# Reading the interface of a minibinder against a MarR family regulator

The starting design is a 72-residue, three-helix minibinder that lies against a largely helical surface of its target, a MarR family transcriptional regulator from Bacillota. Every structure and outcome here is predicted by a model, and none is measured.

Target sequence: MTKNDMDVLLFYLLFYKAVDELLKYSKNLNIEHLNVLYAIIDYHKTSHQGMDIETLMKKTYLSKRTLLYLVSHLYHENWIFKSYDANDQRRLRILPVEMYERKMNHLLLEIGELLENNYLKTSIKNMNYCKLTYLITIYKVLSKIEKNIKHYQLSLNDLLVLGIIWLNQNDISLKSINYFSRCQSININLVIKRLQQSGYILKKRDDLDERRVCIKLNMSKKKEIHDILSHCSKMIKKELTL

Starting binder sequence: MTDEELKEEMQKVYEEITEGYESGELSFEDAPSVFVRGFLELLKKFDDSQEKIMKTVFYKLIFSLFKYLNKN

Folding the sequences together gives this model.
């Protein structure tokens, strides 16, 4: 695994979490909602008909139960409305609200405007919003990764924490990883428990300061960790043409 | 480390990426590496009292870099 491969993996995992958190606090949404909403909008633009659940399942690869939950949330947040076929009242049709373009453009501008706050100087003036299709592409590749690592009983958060430890010379203080985890809204106790149970990490007290605990990679599992992280990194690089 | 010093350190990471990209010395594929390495070094320097500021600066930095990279 190249050094660049791991950095790419961590960057896009961190980016995904940042966007997801921003959507949550600003608009009561997440990136999965945007994926579903994009499919509904795209279908509306091409067919001028409402989206049915079966077609939405095919386009998103989500279960009916999951989609009904997400669609209900989008309805509650005034992104879509529901109608029923005039000839069959049991056939639900889903349409974007009439002002969806203006509403979406405002959302994307709000995401971009965080770049204009005065914590950092920026010279980028002609790019005021994030491209929706780029966010959706990142979501889709991370969703594939999540499915692939599920049989190792790993989550995306587990993967991110493993990557941080790996890049920090296979060793990080518990203080630093706790601090990182709070910044990223990660349940670090759950992550550490899962990674310890799977044998990927070890807790050790510092020889010089007993109050200082370190998290170390289990070096007997280093090849397995490398192979998992490398595979995930290559999936991202392939999909984003890096 | 003061809040201002922290903001200055984060600004250095941003400037390394933007200057490298504008000069053509930093490829689009290498910008994530500069960010991740800079972020990990800063993670070692944080005071527990600076959690809120770090979170705010981190999000603005990552969105700045993503917006900049997405330009291409």
């Amino acid at each position: 695994m190249t050094k660049n491969d791991m950095d790419v993996l961590l960057f896009y995992l961190l980016f995904y979490k940042a966007v997801d958190e921003l959507l949550k606090y600003s608009k009561n949404l997440n990136i999965e909602h945007l994926n579903v909403l994009y499919a509904i909008i795209d279908y509306h633009k091409t067919s001028h008909q409402g989206m049915d659940i079966e077609t939405l399942m095919k386009k998103t690869y989500l279960s009916k139960r999951t989609l009904l939950y997400l669609v209900s949330h989008l309805y509650h947040e005034n992104w879509i409305f529901k109608s029923y076929d005039a000839n069959d009242q049991r056939r639900l049709r889903i349409l974007p609200v009439e002002m969806y373009e203006r509403k979406m453009n405002h959302l994307l501008l709000e995401i971009g405007e965080l770049l204009e706050n005065n914590y950092l100087k920026t010279s980028i003036k002609n790019m005021n919003y994030c491209k929706l299709t780029y966010l959706i592409t990142i979501y889709k590749v991370l969703s594939k990764i999540e499915k692939n690592i599920k049989h190792y009983q790993l989550s995306l958060n587990d993967l991110l924490v493993l990557g941080i430890i790996w890049l920090n010379q296979n060793d990080i203080s518990l203080k630093s990883i706790n601090y990182f985890s709070r910044c990223q809204s990660i349940n670090i106790n759950l992550v550490i428990k899962r990674l310890q149970q799977s044998g990927y990490i070890l807790k050790k007290r510092d020889d010089l300061d007993e109050r200082r605990v370190c998290i170390k990679l289990n070096m007997s599992k280093k090849k397995e960790i490398h192979d998992i992280l490398s595979h995930c990194s290559k999936m991202i690089k392939k999909e984003l043409t890096l | 480390m003061t809040d201002e010093e922290l903001k200055e350190e984060m600004q250095k990471v941003y400037e390394e990426i933007t200057e490298g990209y504008e000069s053509g010395e930093l490829s689009f594929e290498d910008a994530p590496s500069v960010f991740v390495r800079g972020f990990l070094e800063l993670l070692k320097k944080f005071d527990d009292s600076q959690e809120k500021i770090m979170k705010t600066v981190f999000y603005k930095l990552i969105f700045s870099l993503f917006k900049y990279l997405n330009k291409n």

Helices 2 and 3 make most of the interface. On helix 2, binder P32, F35 and V36 gather around target F11, while binder S33 and R37 make polar contacts with target D7. On helix 3, binder I62, F63 and F66 cover a hydrophobic surface that includes target F15, V19, L22 and Y134. The connecting loop rests on target Y179, and helix 1 touches target Y119 through T122.

Each mutant is built on the template, meaning the best design so far, and compared with it.

## Mutant 1: S33→N/R37→E/F46→I/N70→Y

For S33→N/R37→E/F46→I/N70→Y, the predicted call is worse. In the template, binder S33 and R37 engage target D7, binder F46 leans on target Y179, and binder N70 meets target M127, K131 and Y134. The mutant cannot be placed reliably, so its contacts are unknown. Glutamate at 37 may repel target D7, but any of the four mutations could contribute.

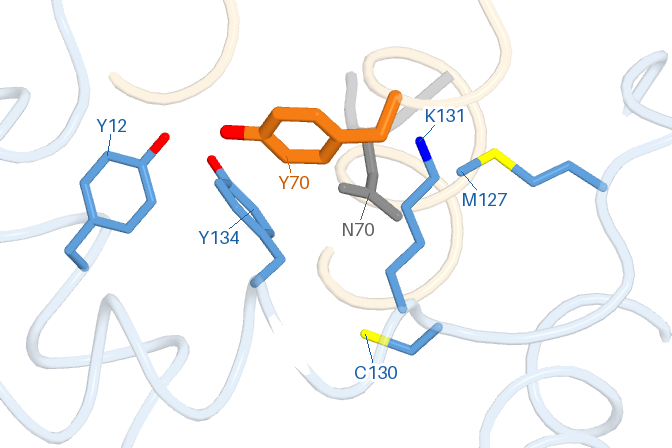
N70→Y laid onto the template's pose near target M127, K131 and Y134, with the old side chain gray, the new one orange and target residues blue. Dashes in these pictures mark polar contacts in a single prediction; the text goes by what most predictions agree on, which may be fewer bonds.

## Mutant 2: K67→R

K67→R behaves in the model as a binder equivalent to the template. On helix 3, lysine touches target L115, M127 and N128 and hydrogen-bonds to the M127 backbone, whereas arginine lies against target Y129. Both are long and positive, and the exchange of partners appears roughly even. The template keeps lysine.

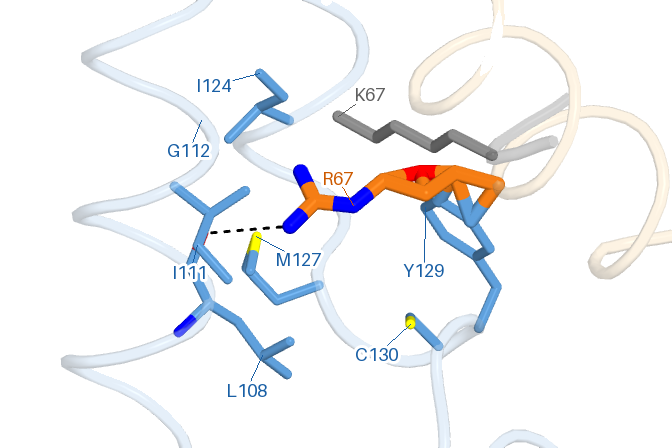
K67→R with target I124, M127, Y129 and C130.

## Mutant 3: I53→L

Predicted binding by I53→L surpasses that of the template. Isoleucine, early in helix 3, has no consistent partner, but leucine reaches target Y119. Moving the side chain's branch point outward may help it meet the ring. Contacts also shift nearby, where binder D48 replaces binder Q50 in hydrogen-bonding to target Y179. L53 is carried forward.

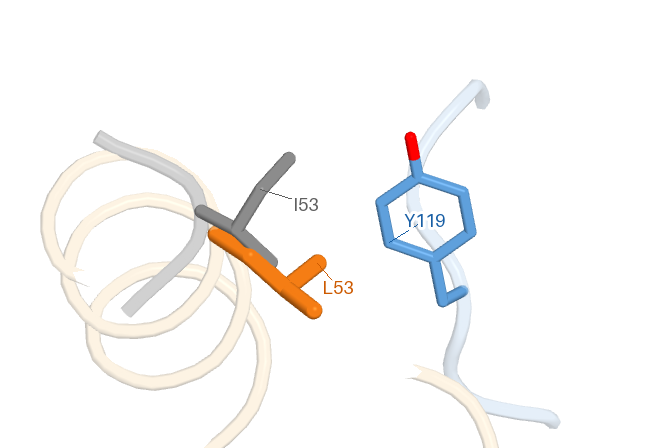
I53→L beside target Y119.

## Mutant 4: E29→Q/S33→T/K44→Y/Y68→I

Should E29→Q/S33→T/K44→Y/Y68→I be adopted, the target is expected to be held more weakly. In the template, binder S33 and K44 hydrogen-bond to target D7 and N168 respectively, while binder E29 touches target L242 and binder Y68 touches target I124. No dependable arrangement emerges for the mutant. Disturbed polar contacts along helix 2 are a possible cause, though no mutation is isolated.

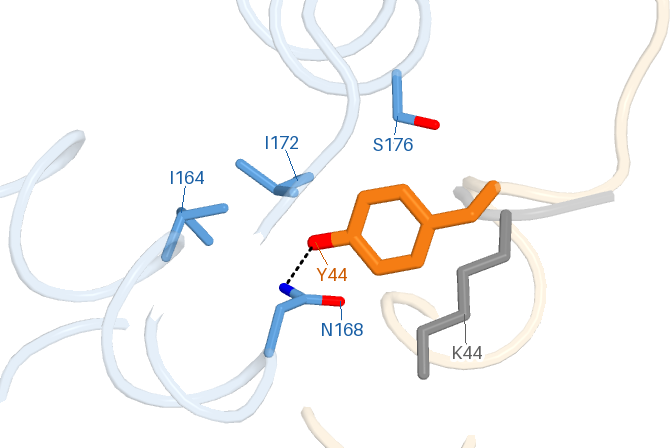
K44→Y with target I164, N168, I172 and S176.

## Mutant 5: K60→R

K60→R seems to diminish predicted affinity. This helix 3 lysine lies against target L115 and L120 and hydrogen-bonds to the L115 backbone. Arginine keeps only target L120, which neighboring binder L61 stops touching. Since charge is preserved, the likelier problem is the fit of arginine's broad, flat tip.

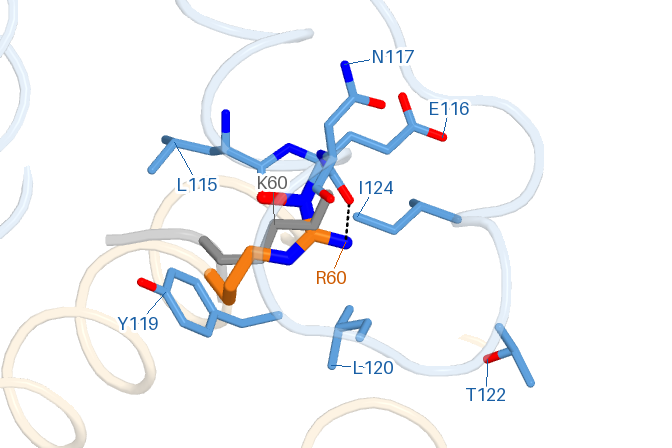
K60→R among target L115, N117, Y119 and L120.

## Mutant 6: E29→D

Against this target, E29→D is computed to be unfavorable. Glutamate, near the start of helix 2, rests on target L242. Aspartate loses that contact and shows a backbone hydrogen bond to target N4. The charge is unchanged, which suggests that reach matters here and that new contacts elsewhere, with target I124 and N117, do not compensate.

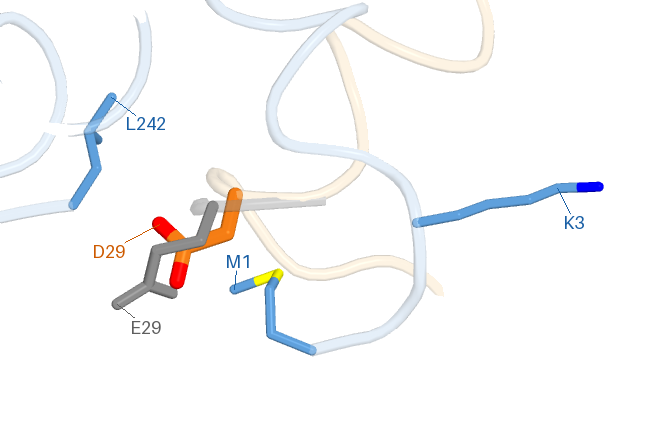
E29→D with target M1, K3 and L242.

## Mutant 7: R37→L

The predicted call on R37→L is much worse. Arginine extends from helix 2 to form a salt bridge with target D7, and with leucine the model finds no convincing placement. A shorter, uncharged side chain cannot pair with aspartate, so this single mutation points to the bridge as an important anchor.

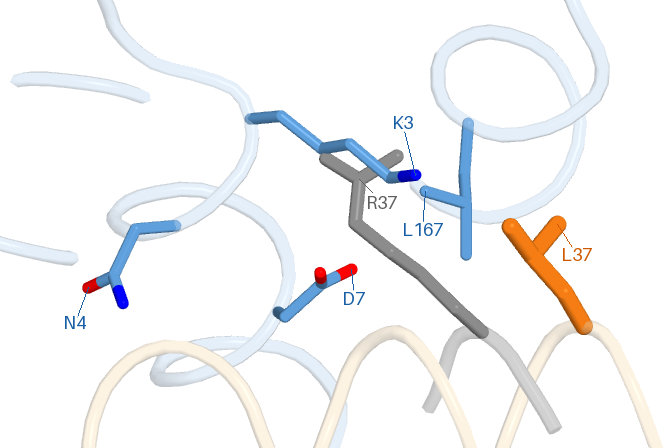
R37→L with target K3, N4, D7 and L167.

## Mutant 8: K44→E

K44→E behaves in the model as a compromised binder. Lysine, late in helix 2, hydrogen-bonds to target N168, while the mutant's position on the target is uncertain. Glutamate is shorter, reverses the charge and cannot donate a hydrogen bond from its side chain, any of which might matter.

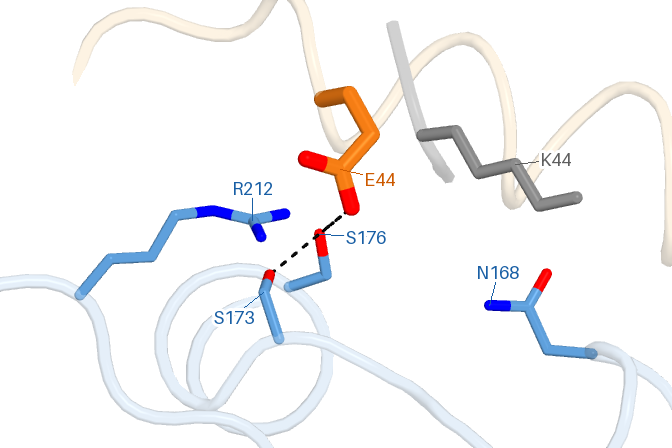
K44→E with target N168, S173, S176 and R212.

## Mutant 9: F35→R/F39→Y/F63→A/K67→R

Predicted binding by F35→R/F39→Y/F63→A/K67→R trails far behind that of the template. Before mutation, binder F35 meets target F11, binder F39 meets target F180, and binder F63 sits among hydrophobic residues including target V19, L22 and L115. Binder K67 only grazes the surface. The mutant has no trustworthy pose, but adding charge at 35 and removing the ring at 63 plausibly damage the hydrophobic interface.

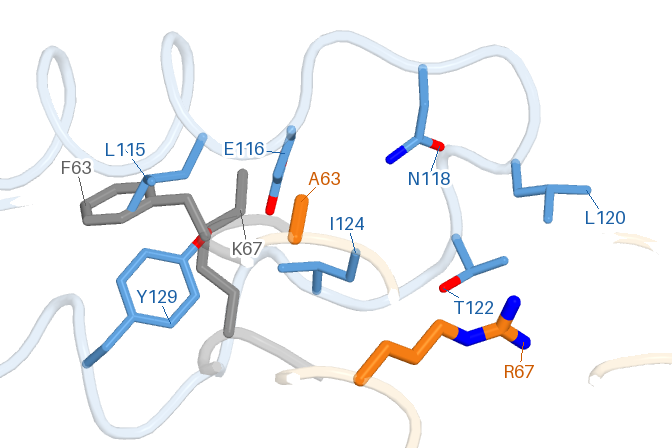
F63→A and K67→R with target L115, L120, I124 and Y129.

## Mutant 10: L40→F/D48→E/F58→E/K67→A

Should L40→F/D48→E/F58→E/K67→A be adopted, the target is expected to be held more tightly. On helix 2, F40 keeps leucine's contacts with target I164 and L167 and adds target L10. On helix 3, E58 trades phenylalanine's packing against target L14 and Q184 for hydrogen bonds to target Y179 and Q184. In the loop, E48 gives up target Y179 and brushes target K175, while binder A67 stays marginal.

Fuller hydrophobic packing and a better polar match may explain the gain, although the credit cannot be divided. All four mutations enter the template, even though binder K44 loses its hydrogen bond and binder L53 leaves target Y119.

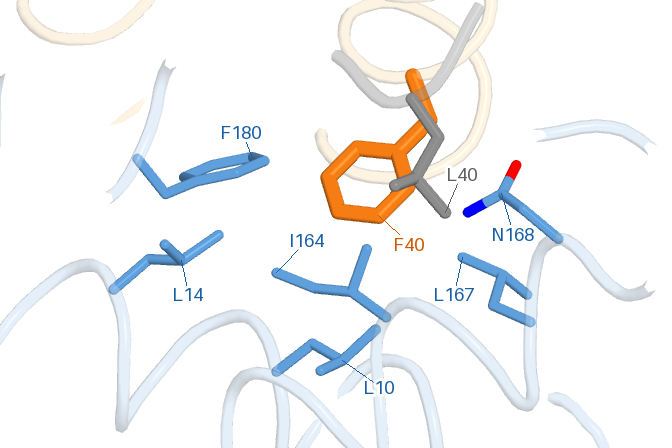
L40→F with target L10, I164, L167 and F180.

## Mutant 11: D30→N/F40→W/E58→D/F63→L

D30→N/F40→W/E58→D/F63→L seems to diminish predicted affinity sharply. Binder D30 only skims target N4, but binder F40 and F63 occupy hydrophobic sites and binder E58 bonds to target Y179 and Q184. Without a reliable mutant structure, we can only suggest that tryptophan is too large, aspartate too short or leucine too small. Conservative substitutions need not be harmless in combination.

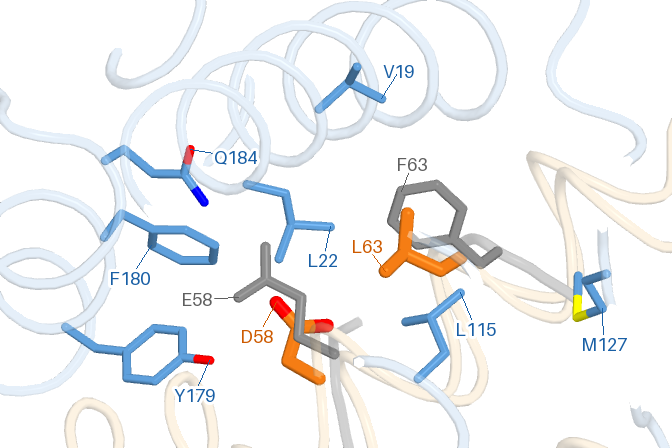
F63→L and E58→D laid onto the template's pose, with target V19, L22, L115, Y179 and Q184.

## Mutant 12: Y14→I/P32→V/N70→L/K71→S

Against this target, Y14→I/P32→V/N70→L/K71→S is computed to be strongly favorable. On helix 1, I14 gives up tyrosine's contact with target T122 and just reaches target Y119. On helix 2, V32 retains target F11 and exchanges target V8 for D7. At the end of helix 3, where asparagine and lysine were scarcely engaged, L70 settles against target M127 and binder S71 hydrogen-bonds to target S123.

Elsewhere, binder E29 gains a salt bridge to target K237, and binder F63 reaches target F15. Leucine suits a methionine neighbor, and replacing proline may let helix 2 settle differently, but neither effect is isolated. All four mutations are carried forward.

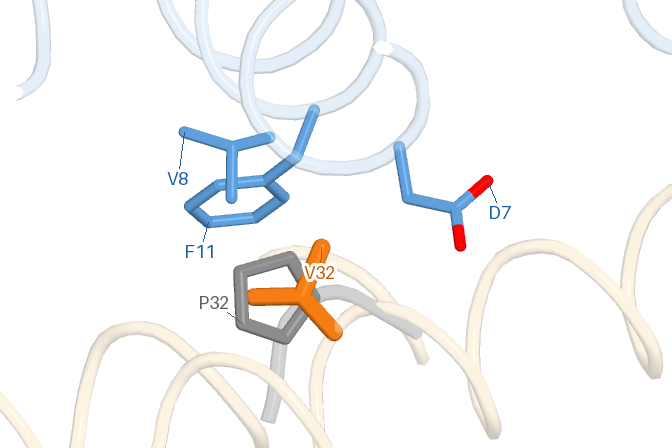
P32→V with target D7, V8 and F11.

## Mutant 13: E22→M/E29→N/A67→L/L69→G

For E22→M/E29→N/A67→L/L69→G, the predicted call is much worse. In the template, binder E22 has no steady partner, binder E29 pairs with target K237, the backbone of binder A67 bonds to target S123, and binder L69 touches target Y134. The mutant finds no clear seat. Asparagine cannot keep the salt bridge, and glycine removes packing and tends to loosen helices, so several losses may combine.

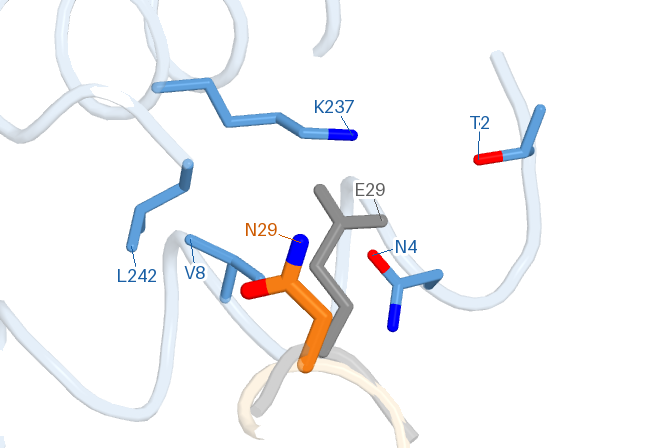
E29→N with target N4, V8, K237 and L242.

## Mutant 14: K44→E

On the updated template, K44→E behaves in the model as a severely compromised binder. Lysine now makes only glancing contact with target N168, yet the mutant again cannot be positioned with confidence. That faint contact does not explain so large a loss. Charge reversal is a possible cause on both templates.

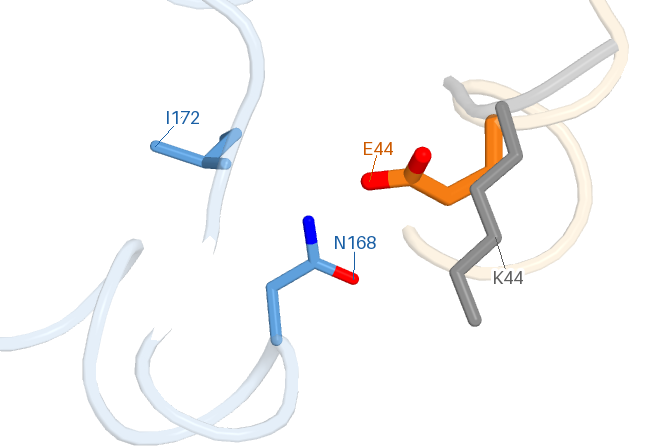
K44→E laid onto the template's pose near target N168 and I172.

## Mutant 15: F63→N

Predicted binding by F63→N trails that of the template. The phenylalanine ring nestles among target F15, A18, V19, L22, L115 and L120. Asparagine touches only target L115 and E116, hydrogen-bonding to the L115 backbone, and binder E58 loses its bond to target Y179. The new hydrogen bond apparently cannot repay the lost hydrophobic burial.

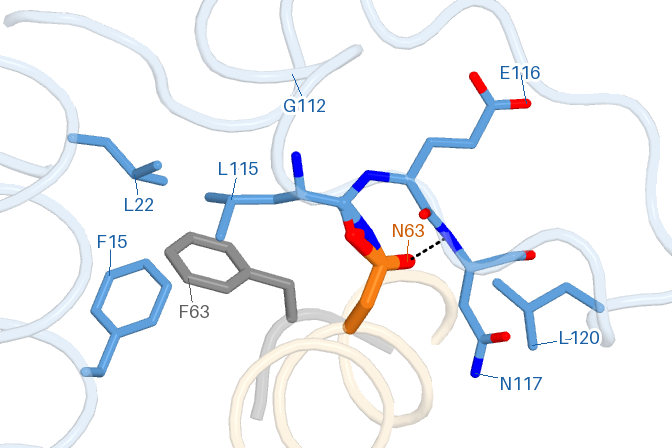
F63→N with target F15, L22, L115, E116 and L120.

## The resulting design and the target's preferences

The best design is mutant 12, predicted to bind far better than the start. It carries Y14→I/P32→V/L40→F/D48→E/I53→L/F58→E/K67→A/N70→L/K71→S.

Final binder sequence: MTDEELKEEMQKVIEEITEGYESGELSFEDAVSVFVRGFFELLKKFDESQEKLMKTVEYKLIFSLFAYLLSN

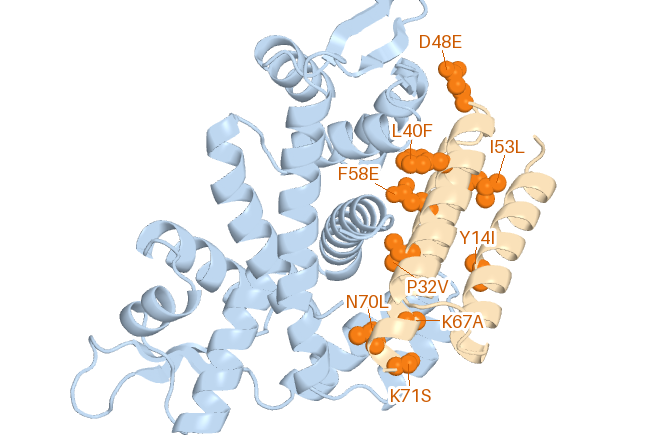
The whole final complex, with the target pale blue, the binder pale orange and side chains that differ from the start as orange spheres.

The predictions favor a hydrophobic face spanning helices 2 and 3. Binder F28, V32, F35 and L65 surround target F11, binder F39 and L43 cover target F180, and binder I62, F63 and F66 meet target F15. The case for a large nonpolar side chain is clearest at binder position 63. Binder V32, F40, E58, L70 and S71 are also favored, though only as members of combinations, with E58 and S71 supplying hydrogen bonds where the target offers polar partners.

Around that face, the predictions favor particular charges and lengths on the binder: arginine at 37 for target D7, glutamate at 29 within reach of target K237, and lysine at 44 and 60. They also prefer leucine to isoleucine at 53. They disfavor shortening the acid at 29, replacing arginine with leucine at 37, reversing the charge at 44, substituting arginine at 60, and putting a small polar residue in place of the ring at 63.